# Antibody Fv designs against ferrous iron transport protein A

Target, ferrous iron transport protein A from an Oscillospiraceae bacterium: MFLSELRDNQSGVISSLNFDADFARRLSDMGFCNGEKVQKTCTAAFGSPMLYSAKDSEVALRRCDASRIEVTL

Starting Fv, with heavy (HC) and light (LC) chains each numbered sequentially: VH: QVQLVETGGGLVQPGGSLRLSCEASEITLSDYRMTWVRQAPGKGLEWVSLITSNGETYLSDSLKGRFTVSRDNSKNTMNLEMNSLRAGDTAVYYCARYNIPYGRNLDVWGQGTTVTVSS VL: AIQLTQSPSSLSASVGDRVTITCQATHDVYKELNWYQQKPGKAPKLLIYDASTLQTGVPSRFSGSGFGTTFTFTISSLQPEDIATYFCHQVSDDSIIFGPGTKVEIK

A model of the two together, with the target as the first chain:
Amino acid sequence: MFLSELRDNQSGVISSLNFDADFARRLSDMGFCNGEKVQKTCTAAFGSPMLYSAKDSEVALRRCDASRIEVTL
Amino acid sequence: QVQLVETGGGLVQPGGSLRLSCEASEITLSDYRMTWVRQAPGKGLEWVSLITSNGETYLSDSLKGRFTVSRDNSKNTMNLEMNSLRAGDTAVYYCARYNIPYGRNLDVWGQGTTVTVSS
Amino acid sequence: AIQLTQSPSSLSASVGDRVTITCQATHDVYKELNWYQQKPGKAPKLLIYDASTLQTGVPSRFSGSGFGTTFTFTISSLQPEDIATYFCHQVSDDSIIFGPGTKVEIK
Repeated sequence: MFLSELRDNQSGVISSLNFDADFARRLSDMGFCNGEKVQKTCTAAFGSPMLYSAKDSEVALRRCDASRIEVTL
Repeated sequence: QVQLVETGGGLVQPGGSLRLSCEASEITLSDYRMTWVRQAPGKGLEWVSLITSNGETYLSDSLKGRFTVSRDNSKNTMNLEMNSLRAGDTAVYYCARYNIPYGRNLDVWGQGTTVTVSS
Repeated sequence: AIQLTQSPSSLSASVGDRVTITCQATHDVYKELNWYQQKPGKAPKLLIYDASTLQTGVPSRFSGSGFGTTFTFTISSLQPEDIATYFCHQVSDDSIIFGPGTKVEIK
């Protein structure tokens, strides 16, 4: 499933980052890499952006970007 | 099956007020984001308001200050309070469920209630 | 703000014809473009979400495609019950926006 499909407060483990190398590196530097647990902490009123936490970092992702990250529950 | 039923439409004079209600069956409204959408006679669809599951409310810019959206969880209803009504507010008013887990769309609609603003 | 246009504004076709409607967005909306059918006197009904995904229970003659700013809705073989107005729809981070609609009639 995709990271964008988590409900608020649901967690998953990253299995794939489907981005160019520069963006994937930025996400990895913030703790968004394969094998890491991420939690969706909230969703903006209109469904985008979404706030995610991994390790001690929090990142706001638009739905289009969160739909390029695969997770397993 | 999920049903949404709007009530409270009618004929009102310019400057008047009206309160619309949307009652849901088979779902708990507070679990979902809910919307009001209107359609003037012979025209397209226009977004009116959004209420989130946690009760945050949003109105389209042209309607701020005149309309208020709210939810009554004990009655499982969403309400639209319309004040200072104008001829341009004449429309069918629909309530709809705003779905987001697998897309941002309006997947369930009521049949609408008609508001006519006329002197 | 994002605006949507549709073409054509209306069309008339025979039963069995292929019908194609185009929706244009002023800004890149990714795949987040939906299609609704509104039969005369009825509420809108969601047909397609995320450009190309059919809603449950929607006949397979309906399809959609597109990405970014240009989206296409197709009825592969028009049926009498398909007389309706078809709307595209997009959601931004602060608003919900509909296209002006395309009226489809049978010759």

All structures and outcomes here are computed predictions, untested by experiment.

## 1. HC I100H

The binder bearing HC I100H is predicted to engage the target far less tightly than its parent, the starting Fv. In CDR-H3, isoleucine rests against target G47. The histidine design has no reliable pose, but a polar ring may fit poorly against this glycine.

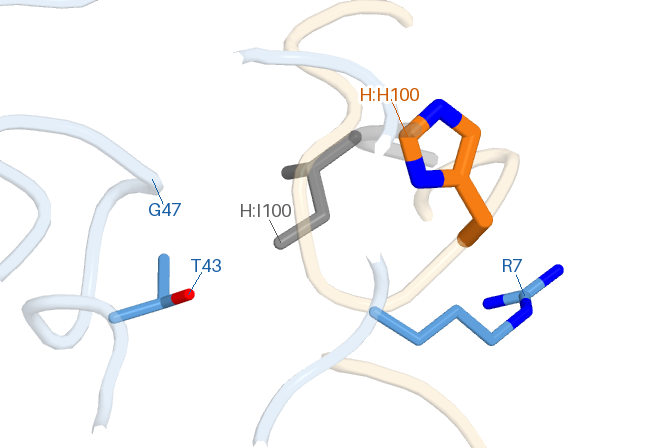
HC I100H overlaid on the parent's pose, with the old side chain gray, the new one orange and target R7, T43 and G47 blue. Here and below, any dashes link polar atoms that lie close in one sampled model; some don't hold up in repeat predictions, and the text doesn't count them.

## 2. HC Y102W/G103L/R104Q

Swapped into the parent, HC Y102W/G103L/R104Q impairs predicted binding. In the parent's CDR-H3, Y102 meets target E5, G103 grazes target R63, and R104 hydrogen-bonds to the target F46 backbone while touching G47. Shorter glutamine might miss that bond, but the new pose is uncertain and no swap is isolated.

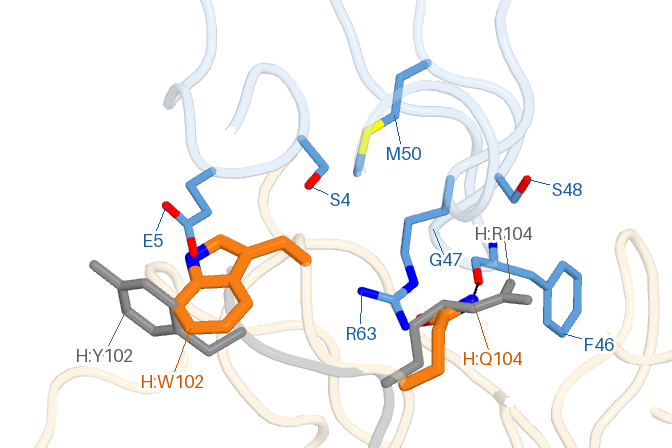
HC R104Q and Y102W with target S4, E5, F46, G47, S48, M50 and R63.

## 3. HC R33W/L50V/R104D

The sequence containing HC R33W/L50V/R104D is modelled to bind far more loosely. The parent's two arginines hydrogen-bond to the target backbone from T43 to F46, while HC L50 lies against target A45 and F46. No dependable pose emerges; removing both long hydrogen-bond donors plausibly releases this stretch.

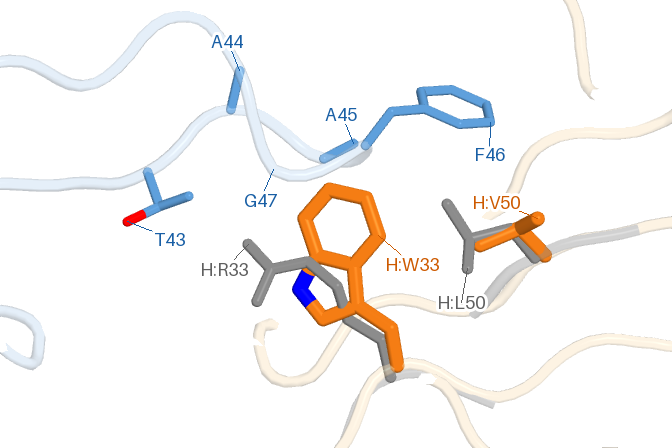
HC R33W/L50V overlaid on the parent's pose, with target T43 through G47.

## 4. LC Y30G/D50V/D93G

If we introduce LC Y30G/D50V/D93G, we see much looser predicted binding. In the parent, LC Y30 touches target C64, LC D50 forms a salt bridge with target R63, and LC D93 meets target S48. The new arrangement is unclear, but glycines offer little packing surface and valine cannot pair with a charge.

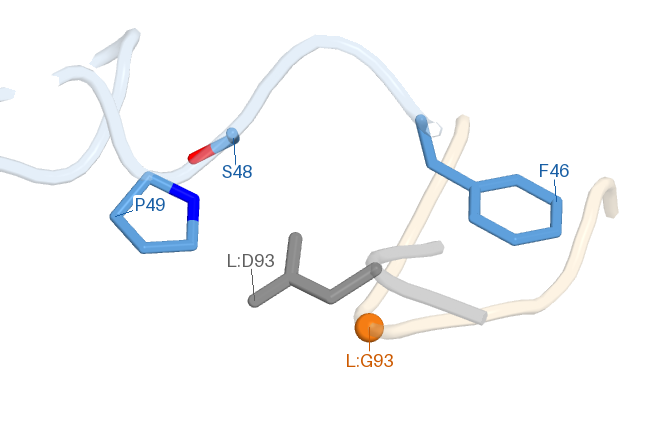
LC D93G with target F46, S48 and P49.

## 5. HC T52I/Y98F/P101G

The binder bearing HC T52I/Y98F/P101G is predicted to engage the target more tightly, and becomes the parent. HC I52 keeps the contact with target A45. HC F98 still packs against target F46 but gives up a hydrogen bond to its backbone. HC G101 drops proline's glancing contacts with target S4, E5 and R7. Elsewhere, HC Y102 leaves target E5 and LC D93 eases off target S48.

More hydrophobic surroundings may suit target A45 and F46, or glycine may relax CDR-H3; the contributions cannot be separated.

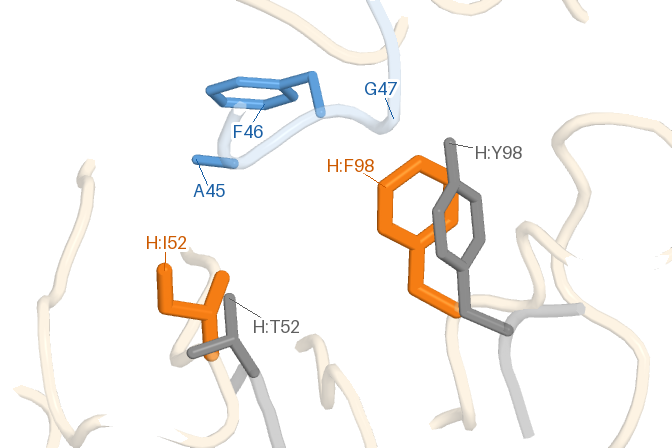
HC Y98F and T52I with target A45, F46 and G47.

## 6. HC Y58W

Swapped into the parent, HC Y58W leaves predicted binding about the same and is not kept. Both CDR-H2 side chains cover target A45 and F46, suggesting that either large aromatic serves here.

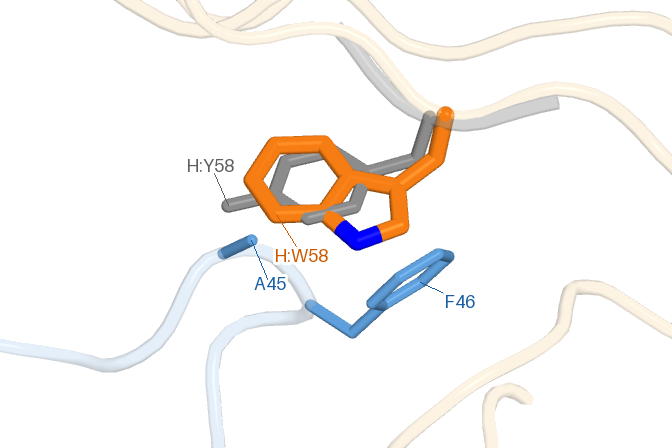
HC Y58W with target A45 and F46.

## 7. LC Y30D

The sequence containing LC Y30D is computed to bind more tightly and becomes the parent. This CDR-L1 aspartate retains the contact with target C64 and adds a salt bridge to R68 in the target's helix, a likely source of the gain.

LC K31 also gains a hydrogen bond to target S67, HC R104 reaches target R63, and HC Y102 returns to target E5. Packing is lost between HC L50 and target A45, and between LC E32 and target R63.

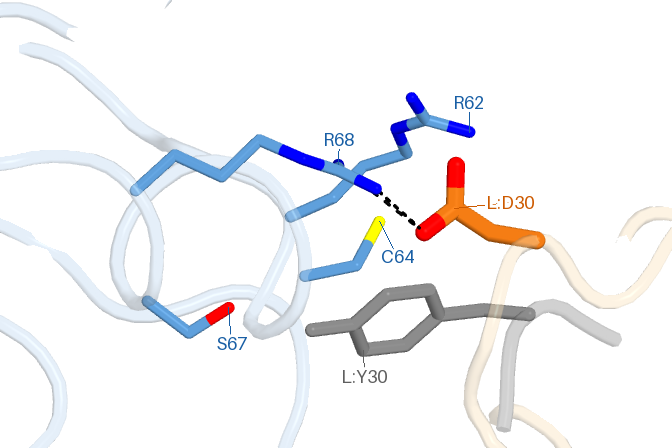
LC Y30D with target R62, C64, S67 and R68.

## 8. LC D93H

If we introduce LC D93H, the prediction is much looser binding. In CDR-L3, aspartate only brushes target F46 and S48, and histidine brushes F46, so local contacts explain little. Farther away, HC Y58 loses target F46, while HC R33 loses its bond to target T43 and packing on A45, pairing with target D8 near the like-charged K40. The binder appears to shift.

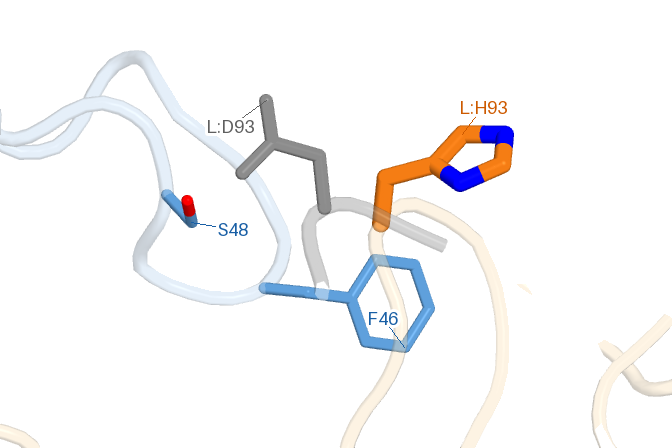
LC D93H with target F46 and S48.

## 9. HC I52R with LC D50S/S95G

The binder bearing HC I52R and LC D50S/S95G is expected to engage far less tightly than the parent. HC I52 sits against target A45, LC D50 pairs with target R63, and LC S95 skims target F46. The new pose is unreliable, but adding charge at a nonpolar contact and removing a salt bridge could both hurt.

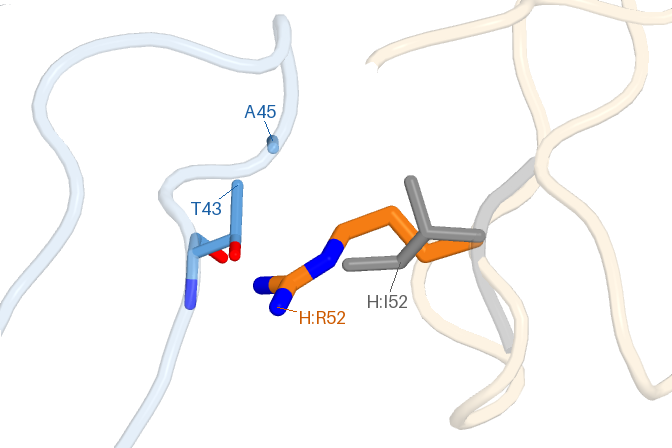
HC I52R overlaid on the parent's pose, with target T43 and A45.

## 10. HC Y58D/G101P/Y102P

Swapped into the parent, HC Y58D/G101P/Y102P severely impairs modelled binding. HC D58 keeps target F46 but loses A45. HC P101 packs against target E5 and R7, where glycine made only faint contacts, while HC P102 lets go of E5. A carboxylate beside target F46 may be costly, as may two prolines stiffening CDR-H3.

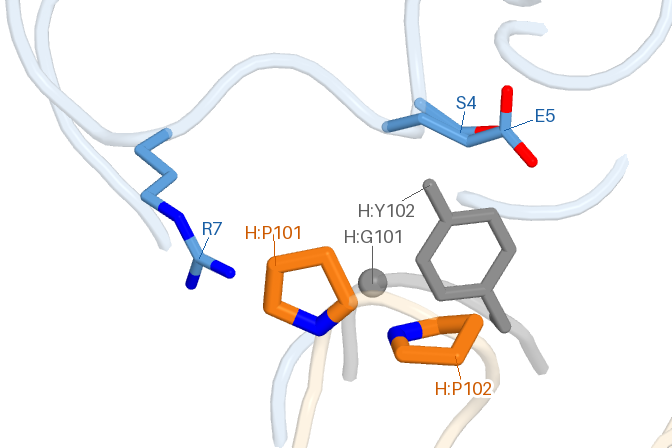
HC G101P/Y102P with target S4, E5 and R7.

## 11. HC Y58L/Y102F/R104Y

The sequence containing HC Y58L/Y102F/R104Y is predicted to bind much more loosely. HC L58 loses target A45, HC F102 retains target E5, and HC Y104 bonds to the backbone of target G47 instead of F46. HC R33 and I100 both lose target T43, suggesting a disturbed grip that cannot be traced to one swap.

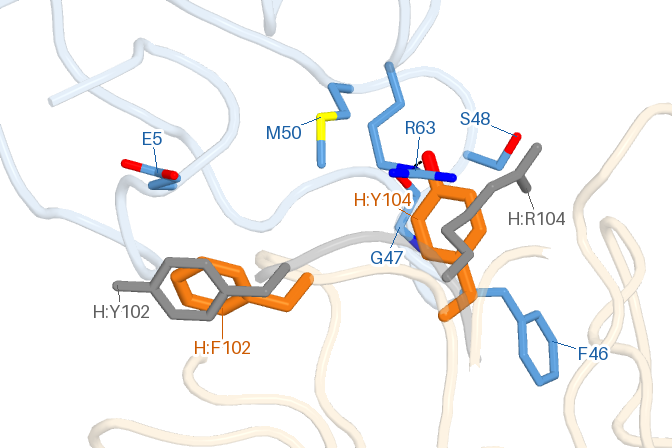
HC R104Y and Y102F with target E5, F46, G47, S48, M50 and R63.

## 12. HC L50V/Y58H with LC S95T

If we introduce HC L50V/Y58H with LC S95T, computed binding is far looser. HC V50 still meets target F46 and LC T95 still grazes it, but HC H58 keeps only target A45. HC R33 and I100 again lose target T43. Thinner hydrophobic cover around target F46 may be responsible.

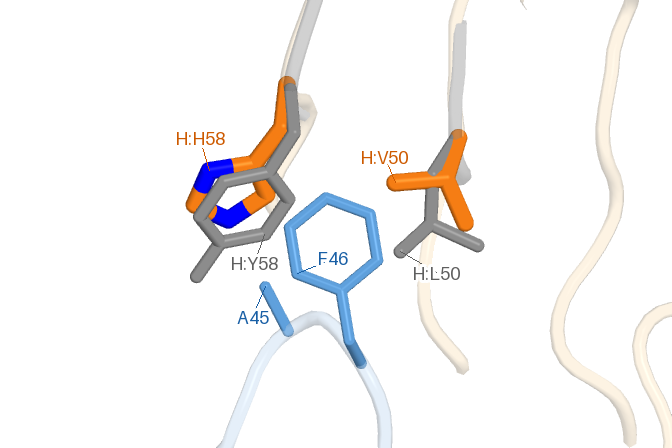
HC L50V/Y58H with target A45 and F46, the parent overlaid on the new pose.

## 13. HC R33G/I100V with LC S95L

The binder bearing HC R33G/I100V and LC S95L is modelled to engage far less tightly than the parent. Glycine in CDR-H1 erases arginine's hydrogen bonds to the backbone of target T43, A44 and A45. HC V100 keeps target G47 but loses T43, and LC L95 stays marginal to target F46. The missing arginine is the likeliest cause, though it is not tested alone.

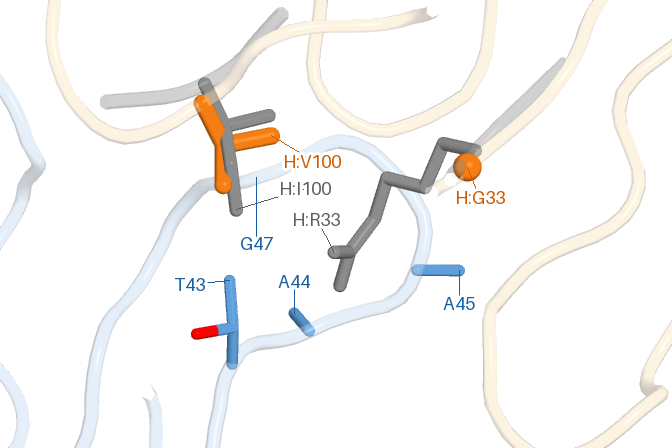
HC I100V and R33G with target T43, A44, A45 and G47.

## 14. HC I100G

Swapped into the parent, HC I100G weakens predicted binding. Isoleucine's contacts with target T43 and G47 vanish, and HC F98 no longer packs against target F46. Since histidine also fares poorly here, the position seems to need aliphatic bulk.

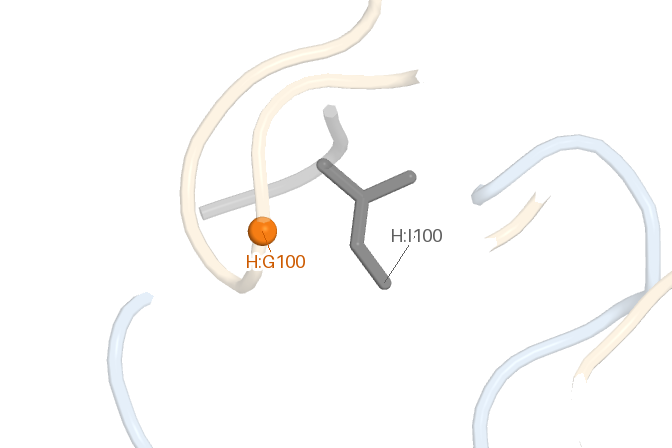
HC I100G, the parent overlaid on the new pose, with no target residue near enough to draw.

## 15. HC Y102N

The sequence containing HC Y102N is predicted to bind about as tightly, and the parent stays. Tyrosine packs against target E5, whereas asparagine only skims target E5 and R63. That packing therefore seems to contribute little.

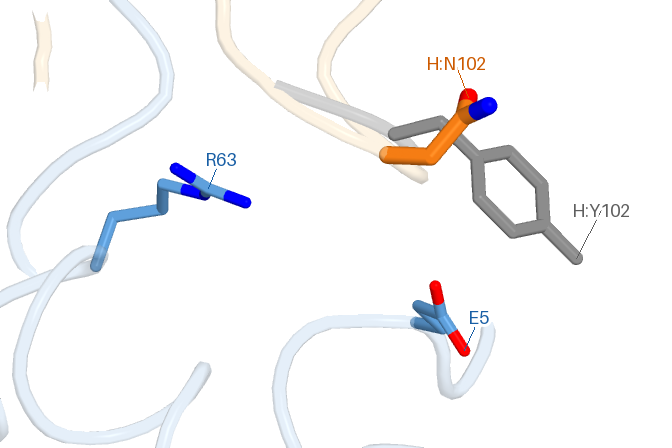
HC Y102N with target E5 and R63.

## 16. HC F98L with LC S92L/D94G

If we introduce HC F98L with LC S92L/D94G, we see much looser modelled binding. HC F98 packs against target F46, but leucine scarcely reaches it or A45. Both LC positions remain at the fringe of target F46, and LC K31 loses its bond to target S67. The lost ring contact may matter, as may altered CDR-L3 geometry.

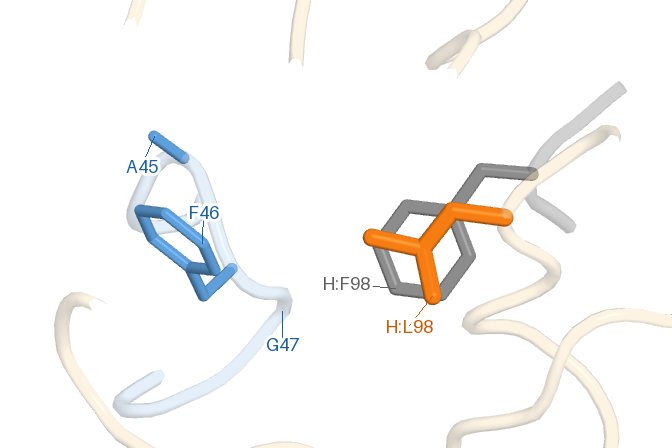
HC F98L with target A45, F46 and G47.

## 17. HC I52Y/F98V/I100W

The binder bearing HC I52Y/F98V/I100W is predicted to engage far less tightly than the parent. HC I52 originally meets target A45, HC F98 target F46, and HC I100 target T43 and G47. No trustworthy pose results; enlarging two side chains while shrinking the third may spoil the fit around the target loop.

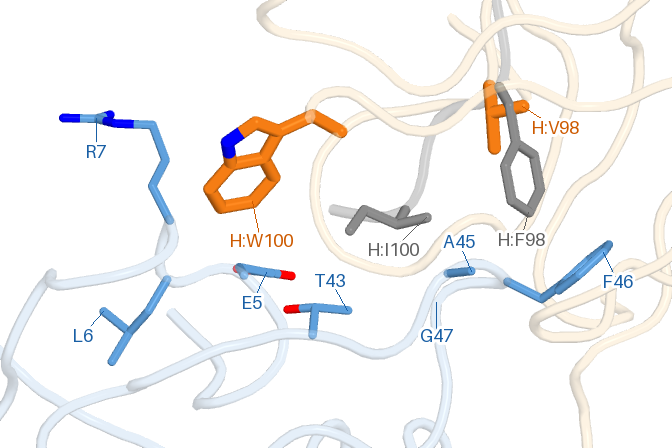
HC I100W and F98V overlaid on the parent's pose, with target E5 through R7, T43 and A45 through G47.

## The final design and what the target wants

The best design is design 7, carrying HC T52I/Y98F/P101G and LC Y30D. Its predicted binding is far better than the starting Fv's, with moderate confidence in the modelled interface.

Final sequence: VH: QVQLVETGGGLVQPGGSLRLSCEASEITLSDYRMTWVRQAPGKGLEWVSLIISNGETYLSDSLKGRFTVSRDNSKNTMNLEMNSLRAGDTAVYYCARFNIGYGRNLDVWGQGTTVTVSS VL: AIQLTQSPSSLSASVGDRVTITCQATHDVDKELNWYQQKPGKAPKLLIYDASTLQTGVPSRFSGSGFGTTFTFTISSLQPEDIATYFCHQVSDDSIIFGPGTKVEIK

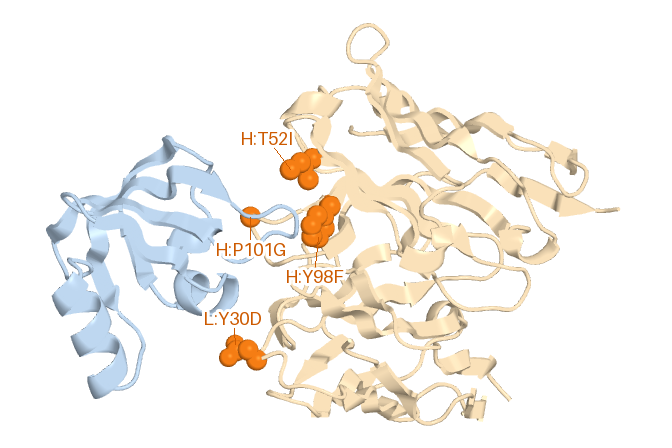
The final complex, with the target pale blue, the binder pale orange and side chains that differ from the start as orange spheres.

The predictions favor a hydrophobic cradle around target A45, F46 and G47. It uses aromatics at HC 58 (tyrosine or tryptophan) and HC 98, with aliphatic HC L50, I52 and I100. HC W47 and LC V91 and I96 complete it, though they are never varied. Arginines at HC 33 and 104 hold the target backbone along this stretch.

Beside the target's basic helix, the predictions favor acids: LC E32 and D50 for target R63, and LC D30 for target R68. HC 102 is more forgiving and accepts asparagine.

Single swaps argue against histidine or glycine at HC 100 and histidine at LC 93, despite that position's slight contact. Combined swaps argue, less specifically, against removing the two arginines or LC D50, and against shrinking or charging the side chains that surround target A45 and F46.